# Swapping side chains on a minibinder for a Marinimicrobia nucleotidyltransferase

A tyrosine on a loop is the landmark of this site, offering a broad ring to pack against and a hydroxyl for hydrogen bonding. It belongs to our target, a nucleotidyltransferase family protein from a Marinimicrobia bacterium.

Target sequence: MKIAGLILAAGGSSRMGDENKLMIPFQGKPMLNHVVNASLNSNLTQTFVVVGHQSSEIKNLIQSDNIQCLENEQWEMGMASSIVAGISQLKQFDGFLILLGDMPLVTPELINEIIVHGSADKIVIPIKDGLHGNPVFFGSKFRDELLTLYGDSGAKKVIQDNLSSMIKIEIQSNIIFKDYDTKESLESVAGVA

Starting minibinder: VDLENLTKKEFRKIMDKRQRAIRKKAKKAKTEEEKEKVSKMVIQFRKFLNDYWEVQKLKKAQQ

Predicted complex (target, then binder):
Amino acid sequence: MKIAGLILAAGGSSRMGDENKLMIPFQGKPMLNHVVNASLNSNLTQTFVVVGHQSSEIKNLIQSDNIQCLENEQWEMGMASSIVAGISQLKQFDGFLILLGDMPLVTPELINEIIVHGSADKIVIPIKDGLHGNPVFFGSKFRDELLTLYGDSGAKKVIQDNLSSMIKIEIQSNIIFKDYDTKESLESVAGVA
Amino acid sequence: VDLENLTKKEFRKIMDKRQRAIRKKAKKAKTEEEKEKVSKMVIQFRKFLNDYWEVQKLKKAQQ
């Protein structure tokens, strides 16, 4: 089974001023590189990074023969445009794991635990205490529905419209919820060595 | 559809209806003809969305 890792890294960083938060050091390496490395060290078939805002700078951070960058020229339209841009360029996969570039605590082990349950007709979601986390696996059956996402909504609509195809994986850690999308959250971890 | 006078609420209602139609067709599509019909519906959906977005950008630029 061929599973694409699709890392969303196209958005602007307006809440972080003019700097792209994905390039800011997190525990000694750029935040994005943690997510990329987790994907590369997993059982995912191939790693793709969706770029848009400051795409040249992002591409320079993550140069590797094992990574392919996908352009989202419409990144200003919101996160859904990045999912669509990625999915539309991927045609030969049995499933997609959608990863957020600002969740640096995601591990190869978590990725593998999710995708082992994946199939072309399933959605696999990590949960803790009844709450849905990330990353989320979507089988290729859901490709056309993912292509109808728009605005600031993520893939939640597709999940809610397809509950009968959902597999929930209980995760014992909060890493599935931990993103760093504000200056305040980044400052709280900067003092941790 | 008249994009210049379409409200945000009306736009969302049209988009929700088209999403449901695409989902219903996608779930039933088994032949290559049926899958191609769904793909054409998705293309038309994306075009309508992009056209609406462009109209909204022009309105903001004129304020």

All structures and binding outcomes here come from computation, not from measurement.

The binder has 63 residues, so any higher residue number belongs to the target. Its helix 1 meets target E145, T148, Y150, D161 and N162, while helix 2 runs from D144 and L147 toward Q74, E76 and M77. Each mutant is compared with the incumbent, the best design so far.

## V38R

Q: Binder V38, in helix 2, rests against target D144. What happens if arginine faces that acid?

A: The swap is predicted to diminish binding, so valine stays. R38 forms a salt bridge with D144, but binder R23 and K27 lose their hydrogen bonds to the D161 backbone and N162. The new charge pair may not repay those losses.

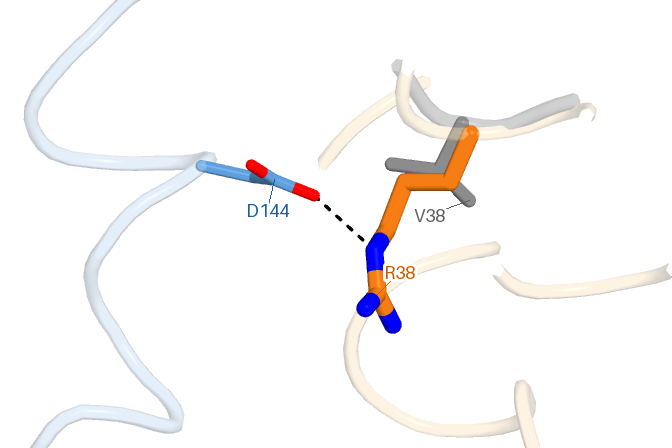
V38R beside target D144, with the old side chain gray, the new one orange and target residues blue. These views use one predicted model apiece and draw its polar contacts as dashes; only those that persist from model to model count as bonds in the text.

## Q19V

Q: In helix 1, binder Q19 hydrogen-bonds to the backbone of target T148. How does nonpolar valine compare?

A: Predicted binding is about the same, and the incumbent stands. V19 packs against T148 and Y150, which, along with shifted hydrogen bonds elsewhere, may offset the missing bond.

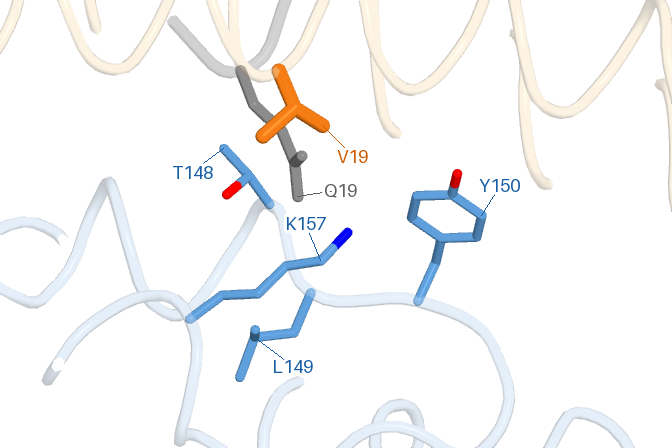
Q19V with target T148, L149, Y150 and K157.

## N50S

Q: Binder N50, in helix 2, makes a hydrogen bond to target Q74. What follows from shortening it to serine?

A: Expected affinity hardly moves, and asparagine is retained. S50 only grazes Q74, suggesting that the original bond contributes little.

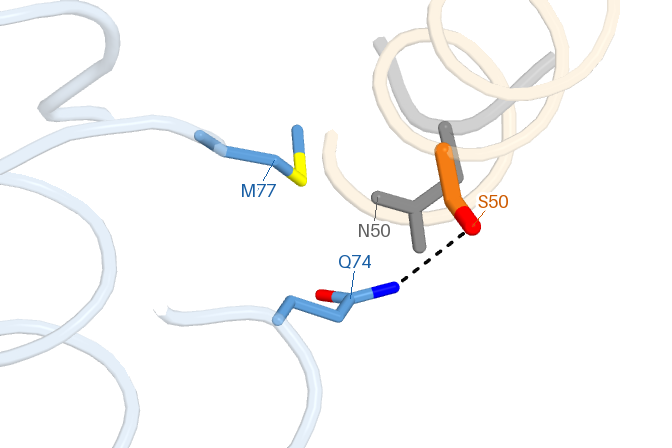
N50S near target Q74 and M77.

## R23K

Q: Binder R23, in helix 1, lies against target E145 and D161 and hydrogen-bonds to the D161 backbone. Does lysine behave differently?

A: The mutant is predicted to bind much like the incumbent and is not adopted. K23 touches both acids and trades the backbone bond for a salt bridge with D161, apparently an even exchange.

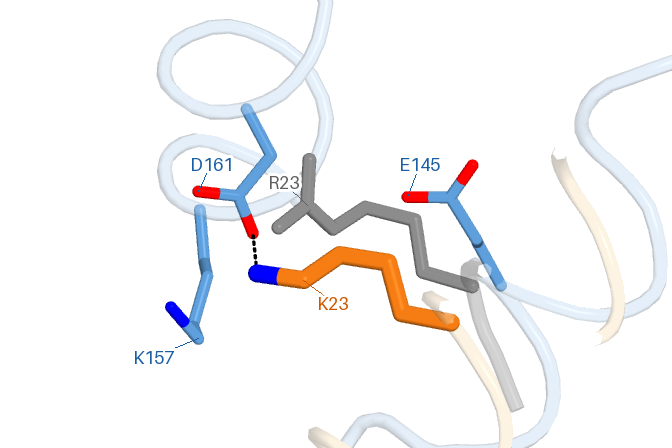
R23K among target E145, K157 and D161.

## Q19E

Q: Return to binder Q19 and its bond to the target T148 backbone. What if glutamate, similar in shape but charged, takes its place?

A: This swap is expected to reduce affinity sharply and is dropped. E19 gains a salt bridge with target K157 but loses the backbone bond, while binder R23 and K27 lose hydrogen bonds too. Since valine is tolerated without that bond, the likelier problem is the cost of partly burying a negative charge.

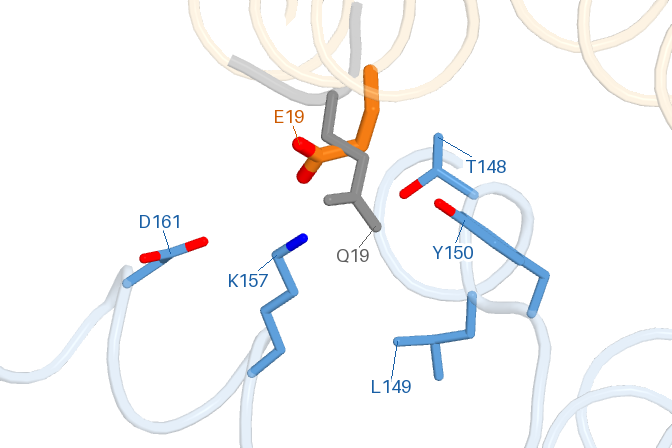
Q19E with target T148, L149, Y150, K157 and D161.

## R46L

Q: From helix 2, binder R46 touches target V84 and hydrogen-bonds to the backbone at L147 and L149. How does leucine fare?

A: It is predicted to diminish binding greatly, leaving the incumbent in place. L46 still meets V84, but its side chain cannot form hydrogen bonds. The target backbone here probably needs a polar partner.

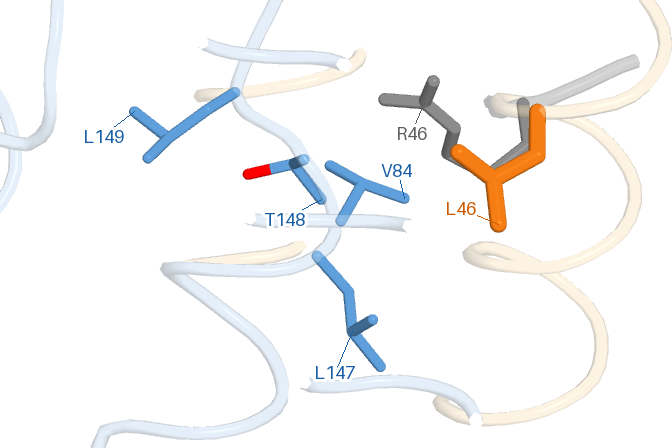
R46L facing target V84, L147, T148 and L149.

## R20D

Q: Binder R20, in helix 1, has no lasting contact with the target. What does reversing its charge do?

A: The reversal is predicted to boost binding, and this mutant becomes the incumbent. D20 makes no stable contact either. Binder D16 and K27 gain hydrogen bonds to target Y150 and the D161 backbone, respectively, while F11 leaves Y150 and R23 loses its backbone bond. These shifts do not clearly explain the gain.

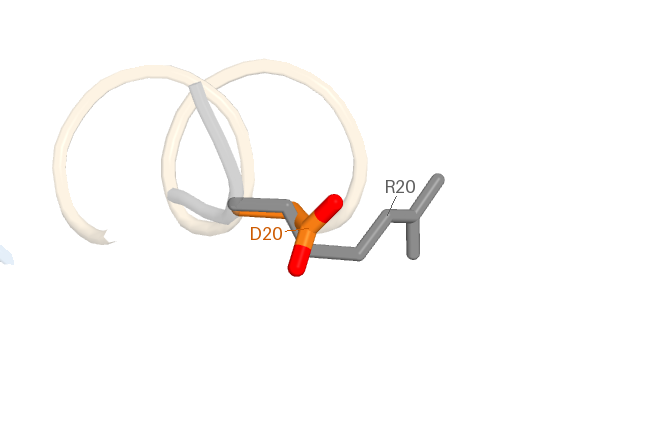
R20D, with no target residue near enough to draw.

## V42I

Q: With D20 in place, consider binder V42, which sits in helix 2 against target D144 and L147. What comes of isoleucine's extra carbon?

A: The swap is expected to enhance affinity, so I42 joins D20 in the incumbent. It touches the same residues, plausibly filling the space more snugly. Elsewhere, binder Q19 adds a hydrogen bond to target T148, and K27 releases the D161 backbone.

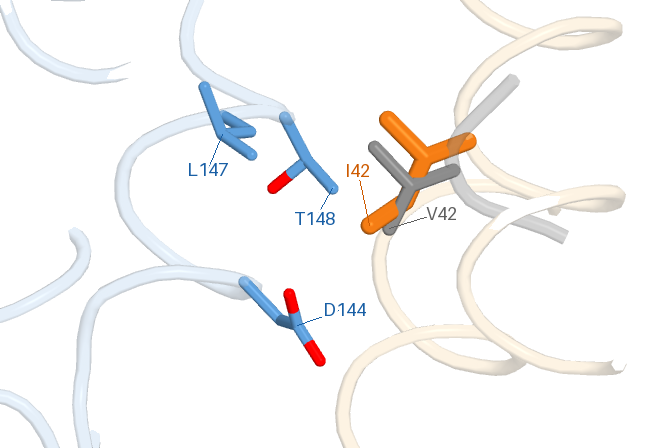
V42I against target D144, L147 and T148.

## R12Q

Q: Binder R12, in helix 1, just brushes target Y150. Does neutral glutamine change anything?

A: Predicted binding stays level, and the swap is set aside. Q12 is equally marginal at Y150, so this side chain seems to matter little.

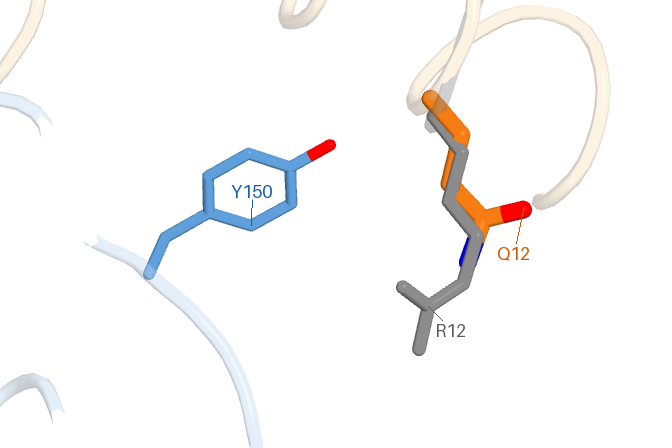
R12Q near target Y150.

## R23H

Q: In the current incumbent, binder R23 contacts target E145 and forms a salt bridge with D161. What about histidine?

A: No real change in affinity is expected, and arginine remains. H23 lies against E145, T148 and K157 and hydrogen-bonds to T148 and D161, which may compensate for the salt bridge.

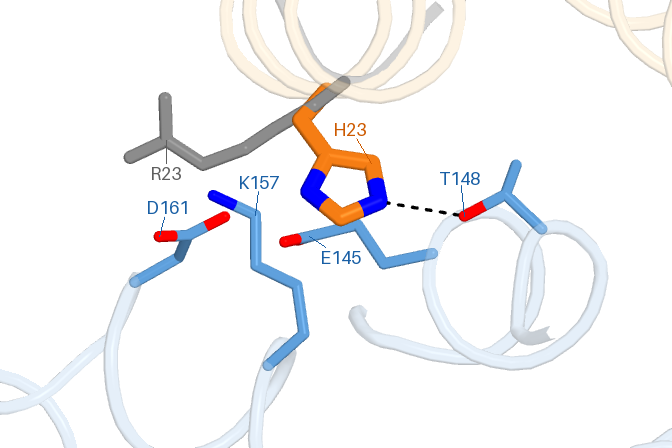
R23H among target E145, T148, K157 and D161.

## S39D

Q: Binder S39, in helix 2, has no consistent partner on the target. What is the effect of aspartate there?

A: Binding is predicted to hold steady, and the incumbent keeps serine. D39 sits close to the like charge of target D144, but water may screen the repulsion.

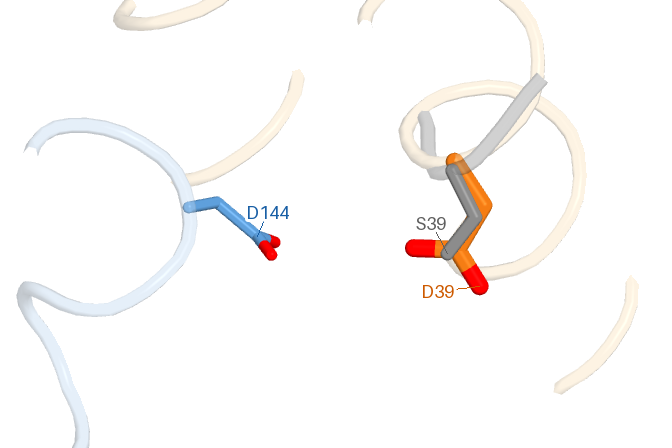
S39D beside target D144.

## R46N

Q: Binder R46 still touches target V84 and bonds to the L147 and L149 backbone. How does the shorter, polar asparagine do?

A: The mutant roughly matches the incumbent in predicted affinity and is not carried forward. N46 keeps the hydrogen bond to L147 while giving up V84 and L149. Set beside leucine, this suggests that bonding to the backbone matters more than charge or length.

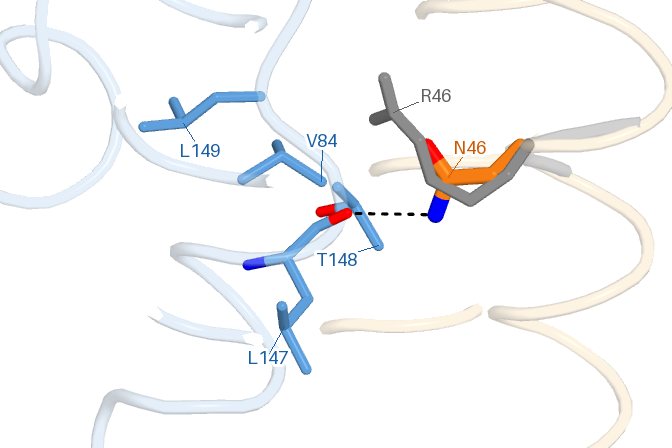
R46N facing target V84, L147, T148 and L149.

## I42A

Q: Binder I42 nestles against target D144 and L147. What happens when it becomes alanine?

A: The swap is expected to reduce affinity by a wide margin, so isoleucine stays. A42 scarcely reaches the target, and the hydrogen bonds lost include the one from binder R46 to L147. The series of alanine, valine and isoleucine points to a space that rewards filling.

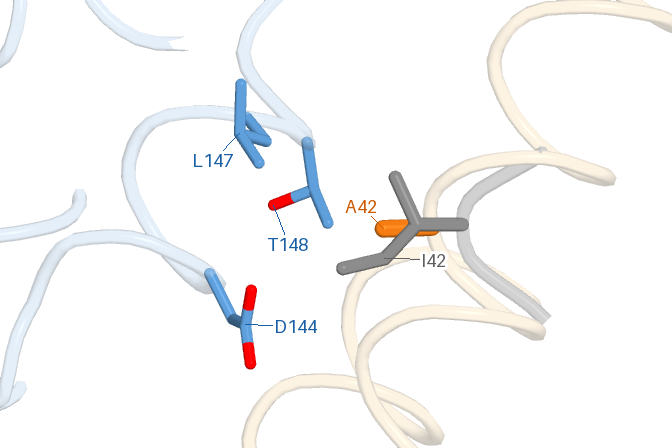
I42A with target D144, L147 and T148.

## A26Y

Q: Binder A26, in helix 1, makes only glancing contact with target D144. What does a tyrosine bring?

A: It is predicted to diminish binding severely and is discarded. Y26 packs against D144 and E145 and hydrogen-bonds to the K141 backbone, yet binder I22 loses T148 and R23 loses E145. The large ring may wedge helix 1 out of position.

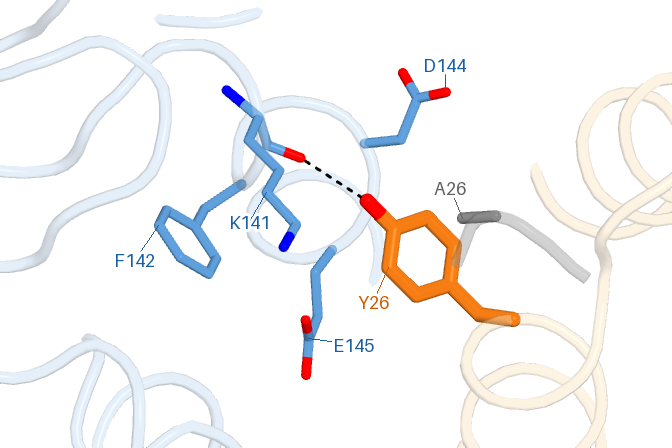
A26Y near target K141, F142, D144 and E145.

## R23L

Q: Binder R23 touches target E145 and pairs with the charge of D161. What if it becomes nonpolar leucine?

A: Expected affinity is essentially unchanged, and so is the incumbent. L23 rests on E145 and K157, while binder K27 takes up a salt bridge with D161, perhaps covering for the arginine.

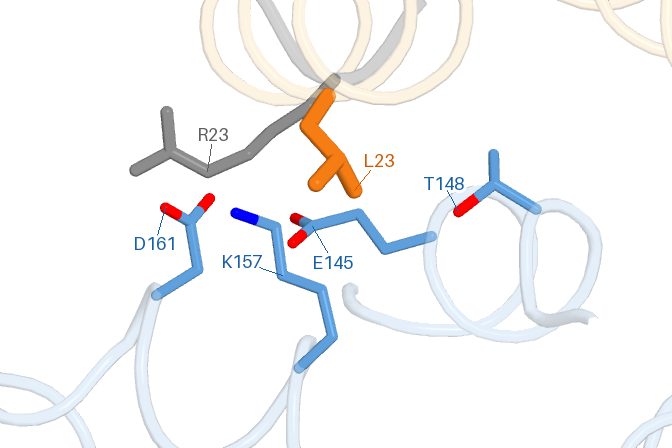
R23L among target E145, T148, K157 and D161.

## I22V

Q: Binder I22, in helix 1, leans on target T148. How does valine, one carbon smaller, compare?

A: The two are predicted to bind about equally, and isoleucine is kept. V22 still reaches T148, so the extra carbon appears dispensable.

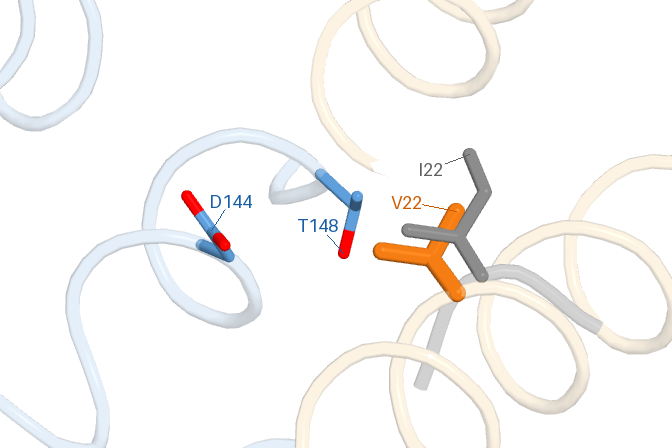
I22V beside target D144 and T148.

## The resulting design

The best design overall carries R20D and V42I. Together, the swaps are predicted to boost binding greatly over the start, and the interface is modelled with confidence.

Final sequence: VDLENLTKKEFRKIMDKRQDAIRKKAKKAKTEEEKEKVSKMIIQFRKFLNDYWEVQKLKKAQQ

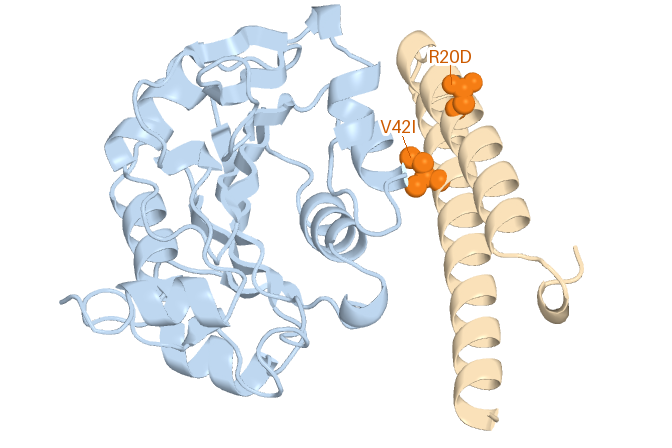
The final complex, with the target pale blue, the binder pale orange and the side chains changed by R20D and V42I as orange spheres.

## What this target wants

The predictions favor a binder that fits closely along target D144 to Y150. On helix 2, position 42 prefers a branched hydrophobic side chain against D144 and L147, with isoleucine the best of those tried. Position 46 appears to need a hydrogen-bond donor for the L147 backbone, and either arginine or asparagine serves. Binder M15, F45, L49 and W53 supply further packing, though no swap tests them.

On helix 1, the predictions accept glutamine or valine at 19 and isoleucine or valine at 22, both facing target T148. Position 23 tolerates charged, polar and nonpolar residues. Aspartate is favored over arginine at 20, despite having no regular contact with the target.

The predictions argue against glutamate at 19, a bulky ring at 26, arginine at 38, alanine at 42 and leucine at 46. Several of these add a salt bridge or hydrogen bond and are still expected to reduce affinity, so weigh each new contact against what it displaces.